# A Helical Minibinder on a Vibrio YecA Family Protein

The target is a YecA family protein from Vibrio, possibly one domain of it, and the binder is a 64-residue minibinder. Everything here, structures and outcomes alike, comes from a computational model and is likely but unverified; nothing has been measured.

Target sequence: MLMVKFDPKIITKETLHKCGLSELSTLQIERQVESTELRCLENVHKYISVNGGDVQFGWILTLIGNVIMQLTAHAVVKRDDGSLLCVSLNDNRNGKIHFSVDDSIANSIKNGHLPSRYVALVDDQNLVSYVKLMQEQDKLRLEGHTLSSDHLLQIQEQYPRLLAIAKSHTKRNDSCFCGSGLKRKKCCG

Starting design: MKYKYPPVSEAEKFADEFIEIFEKLVEEGNYDNAAFLRDQVLDALRGLPDKVLKKLLKFIRKYL

The starting design is mostly helical. In its model, the N-terminal loop runs along the target's Asn111 to His113, where binder Lys4 forms a backbone-to-backbone hydrogen bond with Asn111. Helix 1 sets Phe14, Ile21 and Leu25 against a target surface that includes Leu147, Leu152 and Gln156. Helix 2 lies at the center: Phe36 and Leu37 cover target Ile155 and its neighbors, while Asp43 and Arg46 engage charged and polar residues. Helix 3 adds Asp50, which pairs with target Arg39.

## L37P

Honestly, the L37P variant looks like a step backward in the predictions. Leu37, in helix 2, packs against target Leu152, Ile155 and Gln156. Pro37 loses all three and only grazes Leu2 and Tyr159. Nearby, binder Asn33 loses its hydrogen bond to the backbone of Gln156. Proline fits poorly inside a helix, which probably explains the disturbance. The starting design remains the running best.

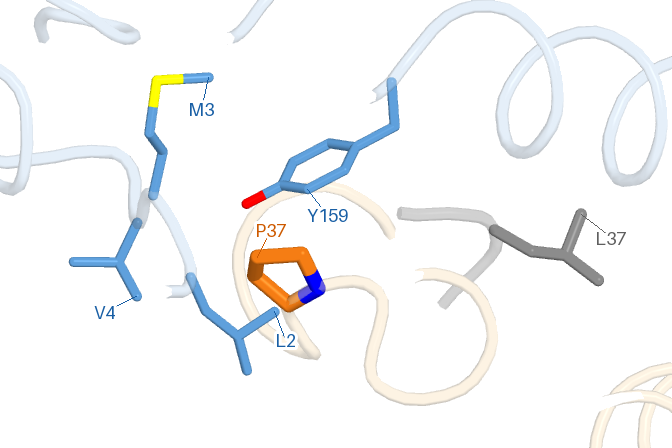
L37P, with the old side chain gray, the new one orange and target residues Leu2, Met3, Val4 and Tyr159 blue. The close-ups each come from a single predicted structure, whose polar contacts are dashed; some don't hold up in repeat predictions, and the text doesn't count them.

## D32E

Model output for D32E: improved predicted binding to the target. Asp32, near the start of helix 2, hydrogen-bonds to the backbone of target Met1 and packs on Met1, Leu2 and Tyr159. Glu32 keeps that hydrogen bond and adds one to Tyr159. The same acid on a longer side chain may simply reach further. Elsewhere, binder Asp43 loses its salt bridge with target Lys5 but gains a hydrogen bond to Ser116. D32E is carried forward as the running best.

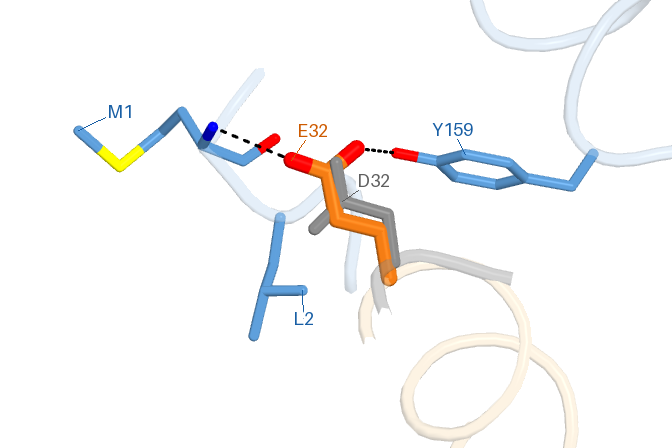
D32E beside target residues Met1, Leu2 and Tyr159.

## F36M

In simulations of the complex, the F36M variant is predicted to bind less favorably than the running best. Phe36, in the middle of helix 2, packs on target Met3, Tyr130, Ile155, Tyr159 and Leu162. Met36 keeps only Ile155 and Tyr159, and helix 1 loses contacts with Ser149, Leu152 and Leu153. The likely reason is that methionine lacks the broad aromatic ring that fills this pocket. The mutation is dropped.

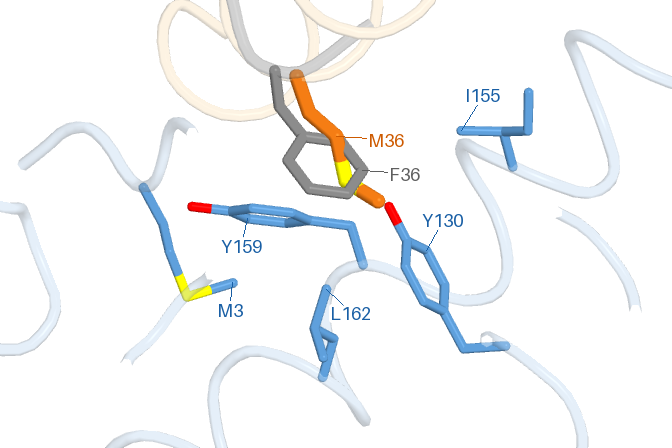
F36M among target residues Met3, Tyr130, Ile155, Tyr159 and Leu162.

## E32R + P49L

Honestly, the E32R + P49L variant looks like a large step backward in the model. Glu32 bonds with the Met1 backbone and Tyr159 of the target, whereas Pro49, in the loop before helix 3, hardly meets Arg39. The model cannot place the variant with confidence, so its new contacts are unknown. E32R reverses a charge at a working contact and is the likelier culprit, but the pair is not separated. The running best stands.

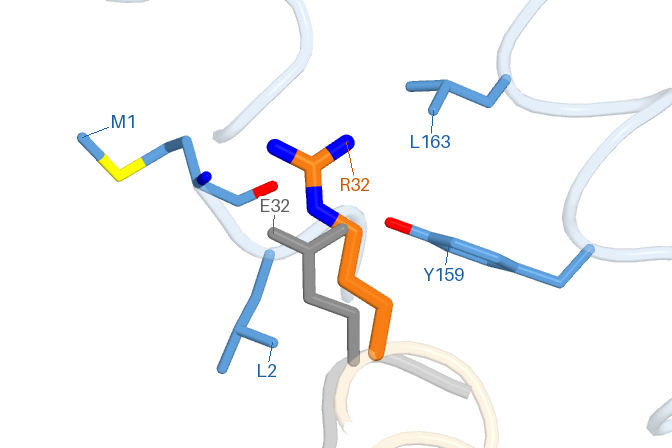
E32R, laid onto the earlier design's pose, near target residues Met1, Leu2, Tyr159 and Leu163.

## K4R + D50E

Model output for K4R + D50E: essentially unaltered predicted binding to the target. In the N-terminal loop, Arg4 retains every contact of Lys4, including the backbone hydrogen bonds to target Asn111 and His113. In helix 3, Glu50 loses the salt bridge that Asp50 makes with target Arg39, while binder Asp43 regains one with Lys5. Both mutations preserve charge, which may help explain the small effect. Neither is carried forward.

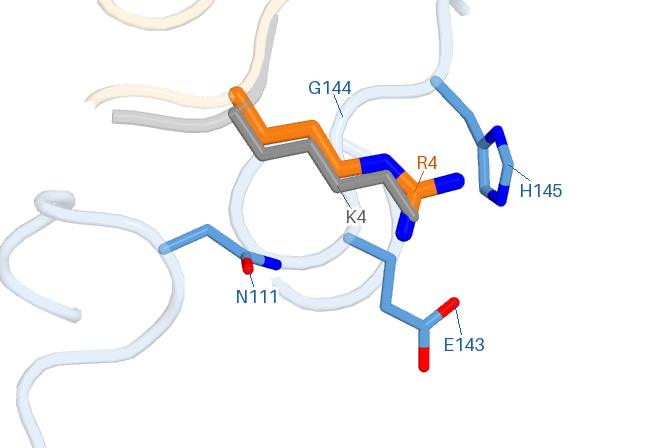
K4R near target residues Asn111, Glu143, Gly144 and His145.

## F36I + L37Y

In simulations of the complex, the F36I + L37Y variant is predicted to bind far less favorably than the running best. Both residues sit in helix 2. Ile36 keeps only Tyr159 of the five target residues that Phe36 covers, and Tyr37 keeps only Gln156, giving up Leu152 and Ile155. Binder Phe18 and Ile21 also lose contacts in the same greasy area. A new hydrogen bond from Glu17 to target Ser149 does not appear to compensate. The shares of the two mutations cannot be told apart, and the running best is unchanged.

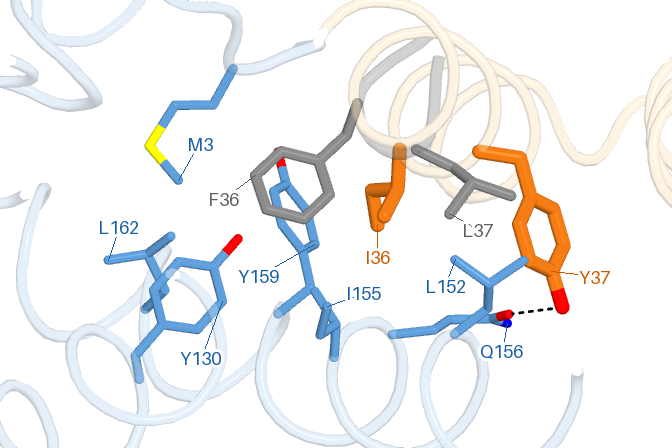
F36I and L37Y with target residues Met3, Tyr130, Leu152, Ile155, Gln156, Tyr159 and Leu162.

## F36L + R46L

Honestly, the F36L + R46L variant looks like a large step backward by prediction. Phe36 fills the pocket described above. Arg46, further along helix 2, forms a salt bridge with target Asp138 and hydrogen bonds to Ser116 and the Leu114 backbone, despite sitting near the like-charged Arg141. No reliable pose emerges for the variant. Leucine cannot replace arginine's charged interactions, a plausible part of the loss, though F36L may contribute as well. The running best is kept.

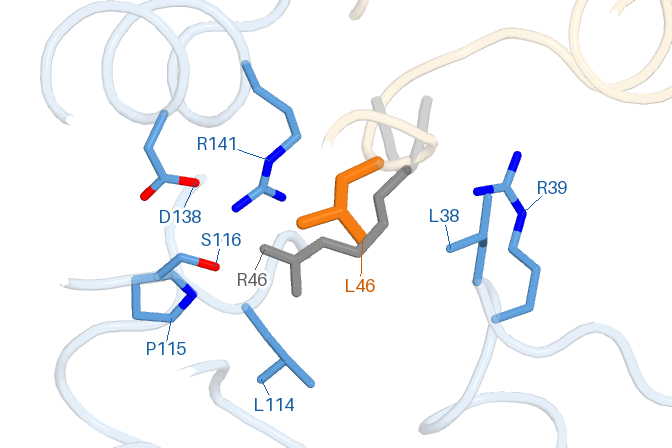
R46L, laid onto the earlier design's pose, near target residues Leu38, Arg39, Leu114, Pro115, Ser116, Asp138 and Arg141.

## Y3I + Q40K

Model output for Y3I + Q40K: improved predicted binding to the target. In the N-terminal loop, Ile3 keeps the contact with target Gly112 and adds His113. In helix 2, Lys40 still packs on Met134 and Ile155 but loses Gln40's hydrogen bond to Tyr130. Elsewhere, binder Tyr5 gains a hydrogen bond to Arg39, and Glu10 gains one to the backbone of Thr146. The contacts do not show which mutation matters more. Both are carried forward in the new running best.

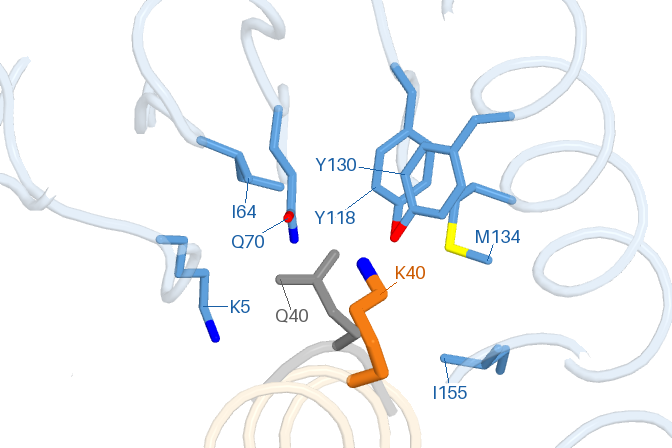
Q40K near target residues Lys5, Ile64, Gln70, Tyr118, Tyr130, Met134 and Ile155.

## K2R

In simulations of the complex, the K2R variant is predicted to bind about as favorably as the running best. Residue 2 lies in the N-terminal loop, at the margin of the interface, and either side chain only skims target Asn111 and Gly112. One positive charge replaces another where little contact is made, so a small effect is unsurprising. The mutation is not carried forward.

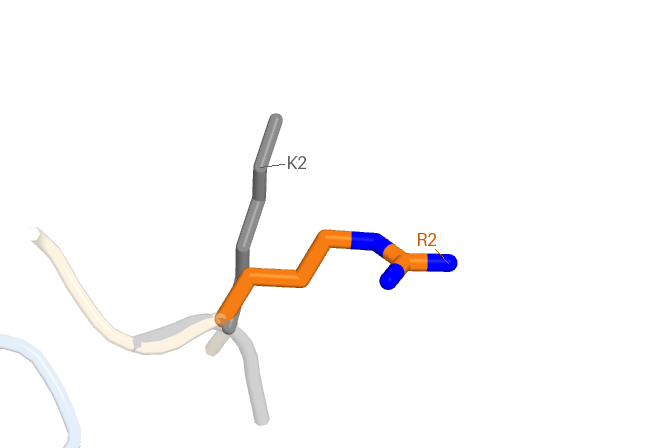
K2R in the N-terminal loop, with no target residue close enough to be drawn.

## A11N + K40M

Honestly, the A11N + K40M variant looks like a large step backward in the predictions. Asn11, in helix 1, touches target Thr146 as lightly as Ala11 does. Met40, in helix 2, actually gains packing on Lys5, Ile64 and Tyr130 while keeping Met134 and Ile155. Against this, binder Asp39 loses its salt bridge with Lys5, and Glu10 loses a hydrogen bond to Thr146. These contacts do not fully explain so large a drop, nor do they assign it to either mutation. The running best stands.

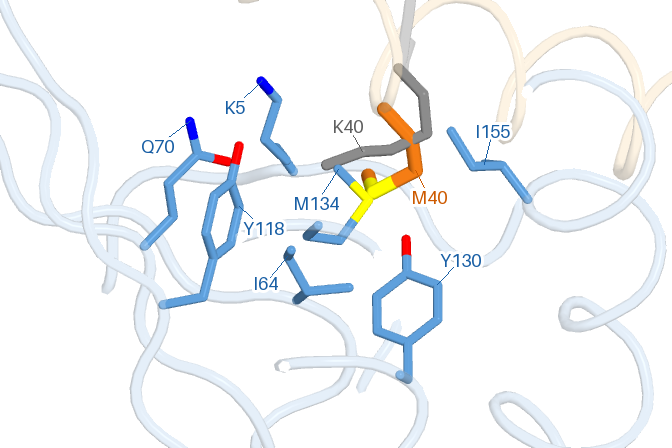
K40M near target residues Lys5, Ile64, Gln70, Tyr118, Tyr130, Met134 and Ile155.

## P6S + D43T

Model output for P6S + D43T: severely impaired predicted binding to the target. Pro6, in the N-terminal loop, packs on target Gly144, His145 and Thr146. Asp43, in helix 2, forms a salt bridge with Lys5 and a hydrogen bond to Gln70. The variant has no trustworthy pose to compare. Threonine carries no charge to pair with Lys5, which may contribute, but the loss of Pro6 could matter too. Neither mutation is kept.

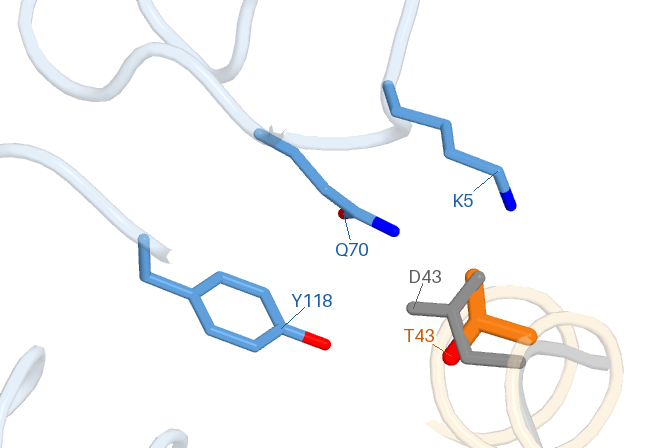
D43T, laid onto the earlier design's pose, near target residues Lys5, Gln70 and Tyr118.

## A11M

In simulations of the complex, the A11M variant is predicted to bind far less favorably than the running best. Ala11, in helix 1, makes only slight contact with target Thr146, and Met11 finds no stable partner. Around it the N-terminal loop shifts: Lys4 loses its backbone-to-backbone hydrogen bond with Asn111, and Ile3 trades Gly112 for Asn111. The larger side chain is perhaps hard to accommodate here. Ala11 stays in the running best.

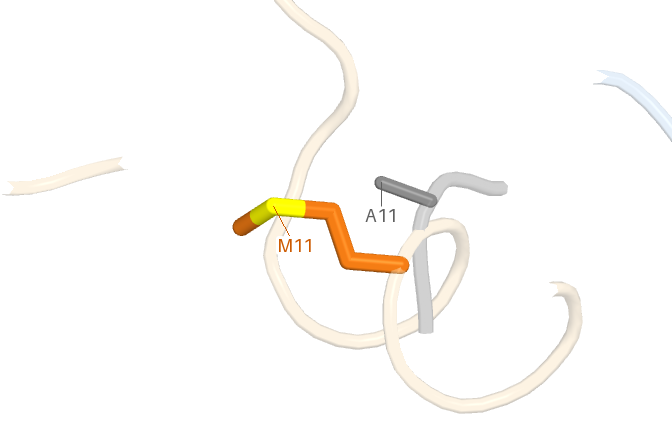
A11M in helix 1, with no target residue close enough to be drawn.

## F36V + K40D

Honestly, the F36V + K40D variant looks like a large step backward by prediction. In helix 2, Val36 touches only target Val4 and Tyr159, and Asp40 keeps Met134 but loses Ile155. Binder Glu32 and Asn33 also lose their hydrogen bonds to Tyr159 and the Gln156 backbone. Valine is probably too small to fill phenylalanine's place, but the contribution of K40D remains unresolved. The running best is unchanged.

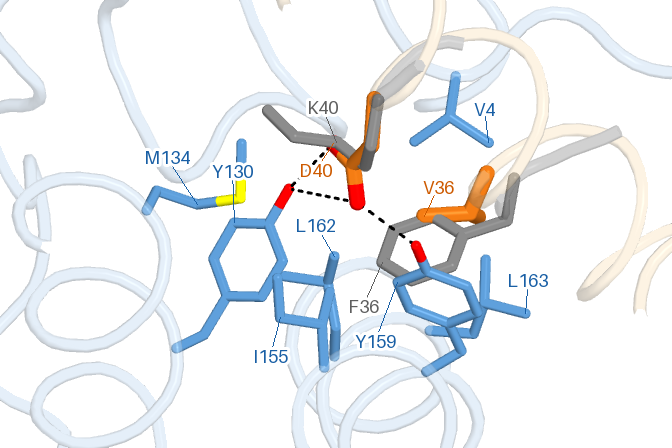
F36V and K40D with target residues Val4, Tyr130, Met134, Ile155, Tyr159, Leu162 and Leu163.

## G47S

Model output for G47S: essentially unaltered predicted binding to the target. Gly47, at the end of helix 2, barely reaches target His113 and Arg141. Ser47 packs on both and hydrogen-bonds to both. Meanwhile, binder Met1 loses Gly112, and Pro6 loses Gly144 and His145. The new polar contacts may be offset by these losses. Gly47 is retained.

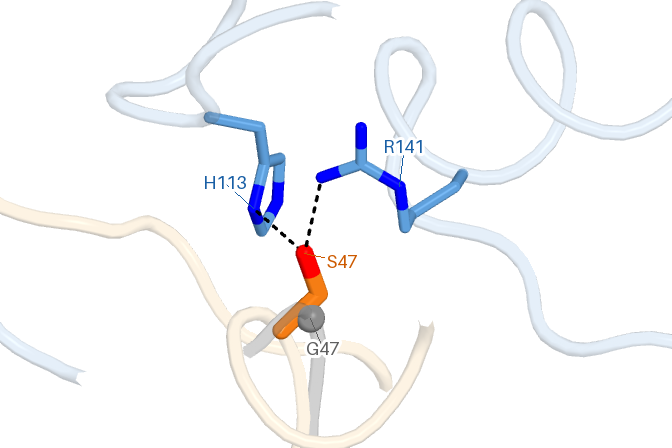
G47S near target residues His113 and Arg141.

## N33R + A44Q

In simulations of the complex, the N33R + A44Q variant is predicted to bind more favorably than the running best. Both mutations lie in helix 2. Asn33 hydrogen-bonds to the backbone of target Gln156; Arg33 instead hydrogen-bonds to its side chain, and packs on Tyr159 and Pro160. Gln44 packs on Leu147, where Ala44 only brushes Arg141. Longer side chains plausibly reach more of the surface, though the two effects are not separated. Both mutations enter the running best.

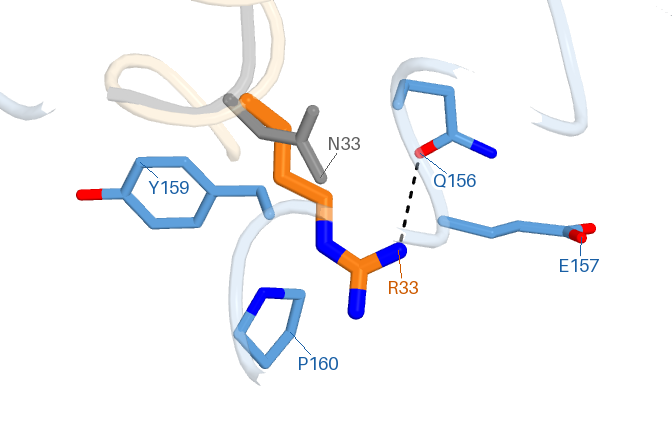
N33R near target residues Gln156, Glu157, Tyr159 and Pro160.

## F14A + L45K

Honestly, the F14A + L45K variant looks like a large step backward in the model. Phe14, in helix 1, packs on target Thr146, Leu147 and Leu152; Ala14 keeps only Thr146. Lys45, in helix 2, still packs on Leu38 and gains a salt bridge with Glu37. Binder Glu10 loses its hydrogen bonds to His145 and Thr146. The lost bulk at position 14 is a likely cause, but L45K is not cleared. The running best is unchanged.

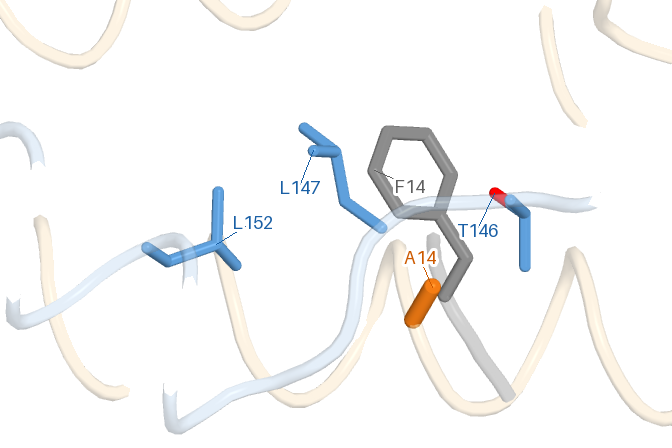
F14A near target residues Thr146, Leu147 and Leu152.

## The final design

The overall best is the design carrying Y3I, D32E, N33R, Q40K and A44Q. It is predicted to bind far better than the starting design, with a confidently modelled interface.

Final sequence: MKIKYPPVSEAEKFADEFIEIFEKLVEEGNYERAAFLRDKVLDQLRGLPDKVLKKLLKFIRKYL

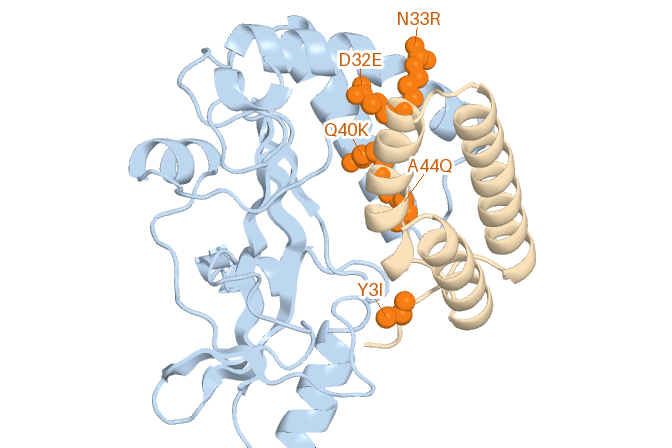
The whole final complex, with the target pale blue, the binder pale orange and the side chains that differ from the start shown as orange spheres.

## What this target wants from a binder

The predictions favor a greasy core flanked by polar and charged contacts. Position 36 wants a large aromatic side chain: methionine alone is worse, and isoleucine, leucine and valine all appear in much weaker variants, though each with a partner mutation. Position 37 favors leucine over the helix-disrupting proline. Phenylalanine at 14 also seems valuable, with the caveat that its removal is tested only alongside L45K.

Around that core, position 32 favors an acid long enough to reach Tyr159; a positive charge there is best avoided, though that evidence is shared with P49L. Arginine at 33 and glutamine at 44 are favored as a pair, as are isoleucine at 3 and lysine at 40. Keeping Asp43 near Lys5 and Arg46 near Asp138 is prudent, although neither is tested in isolation.

Position 11 is best left small: methionine alone is much worse despite alanine's modest contact. Positions 2 and 47 tolerate the single changes tried, and the conservative swaps at 4 and 50 are tolerated together. New contacts alone are a poor guide, since G47S gains hydrogen bonds without a predicted benefit.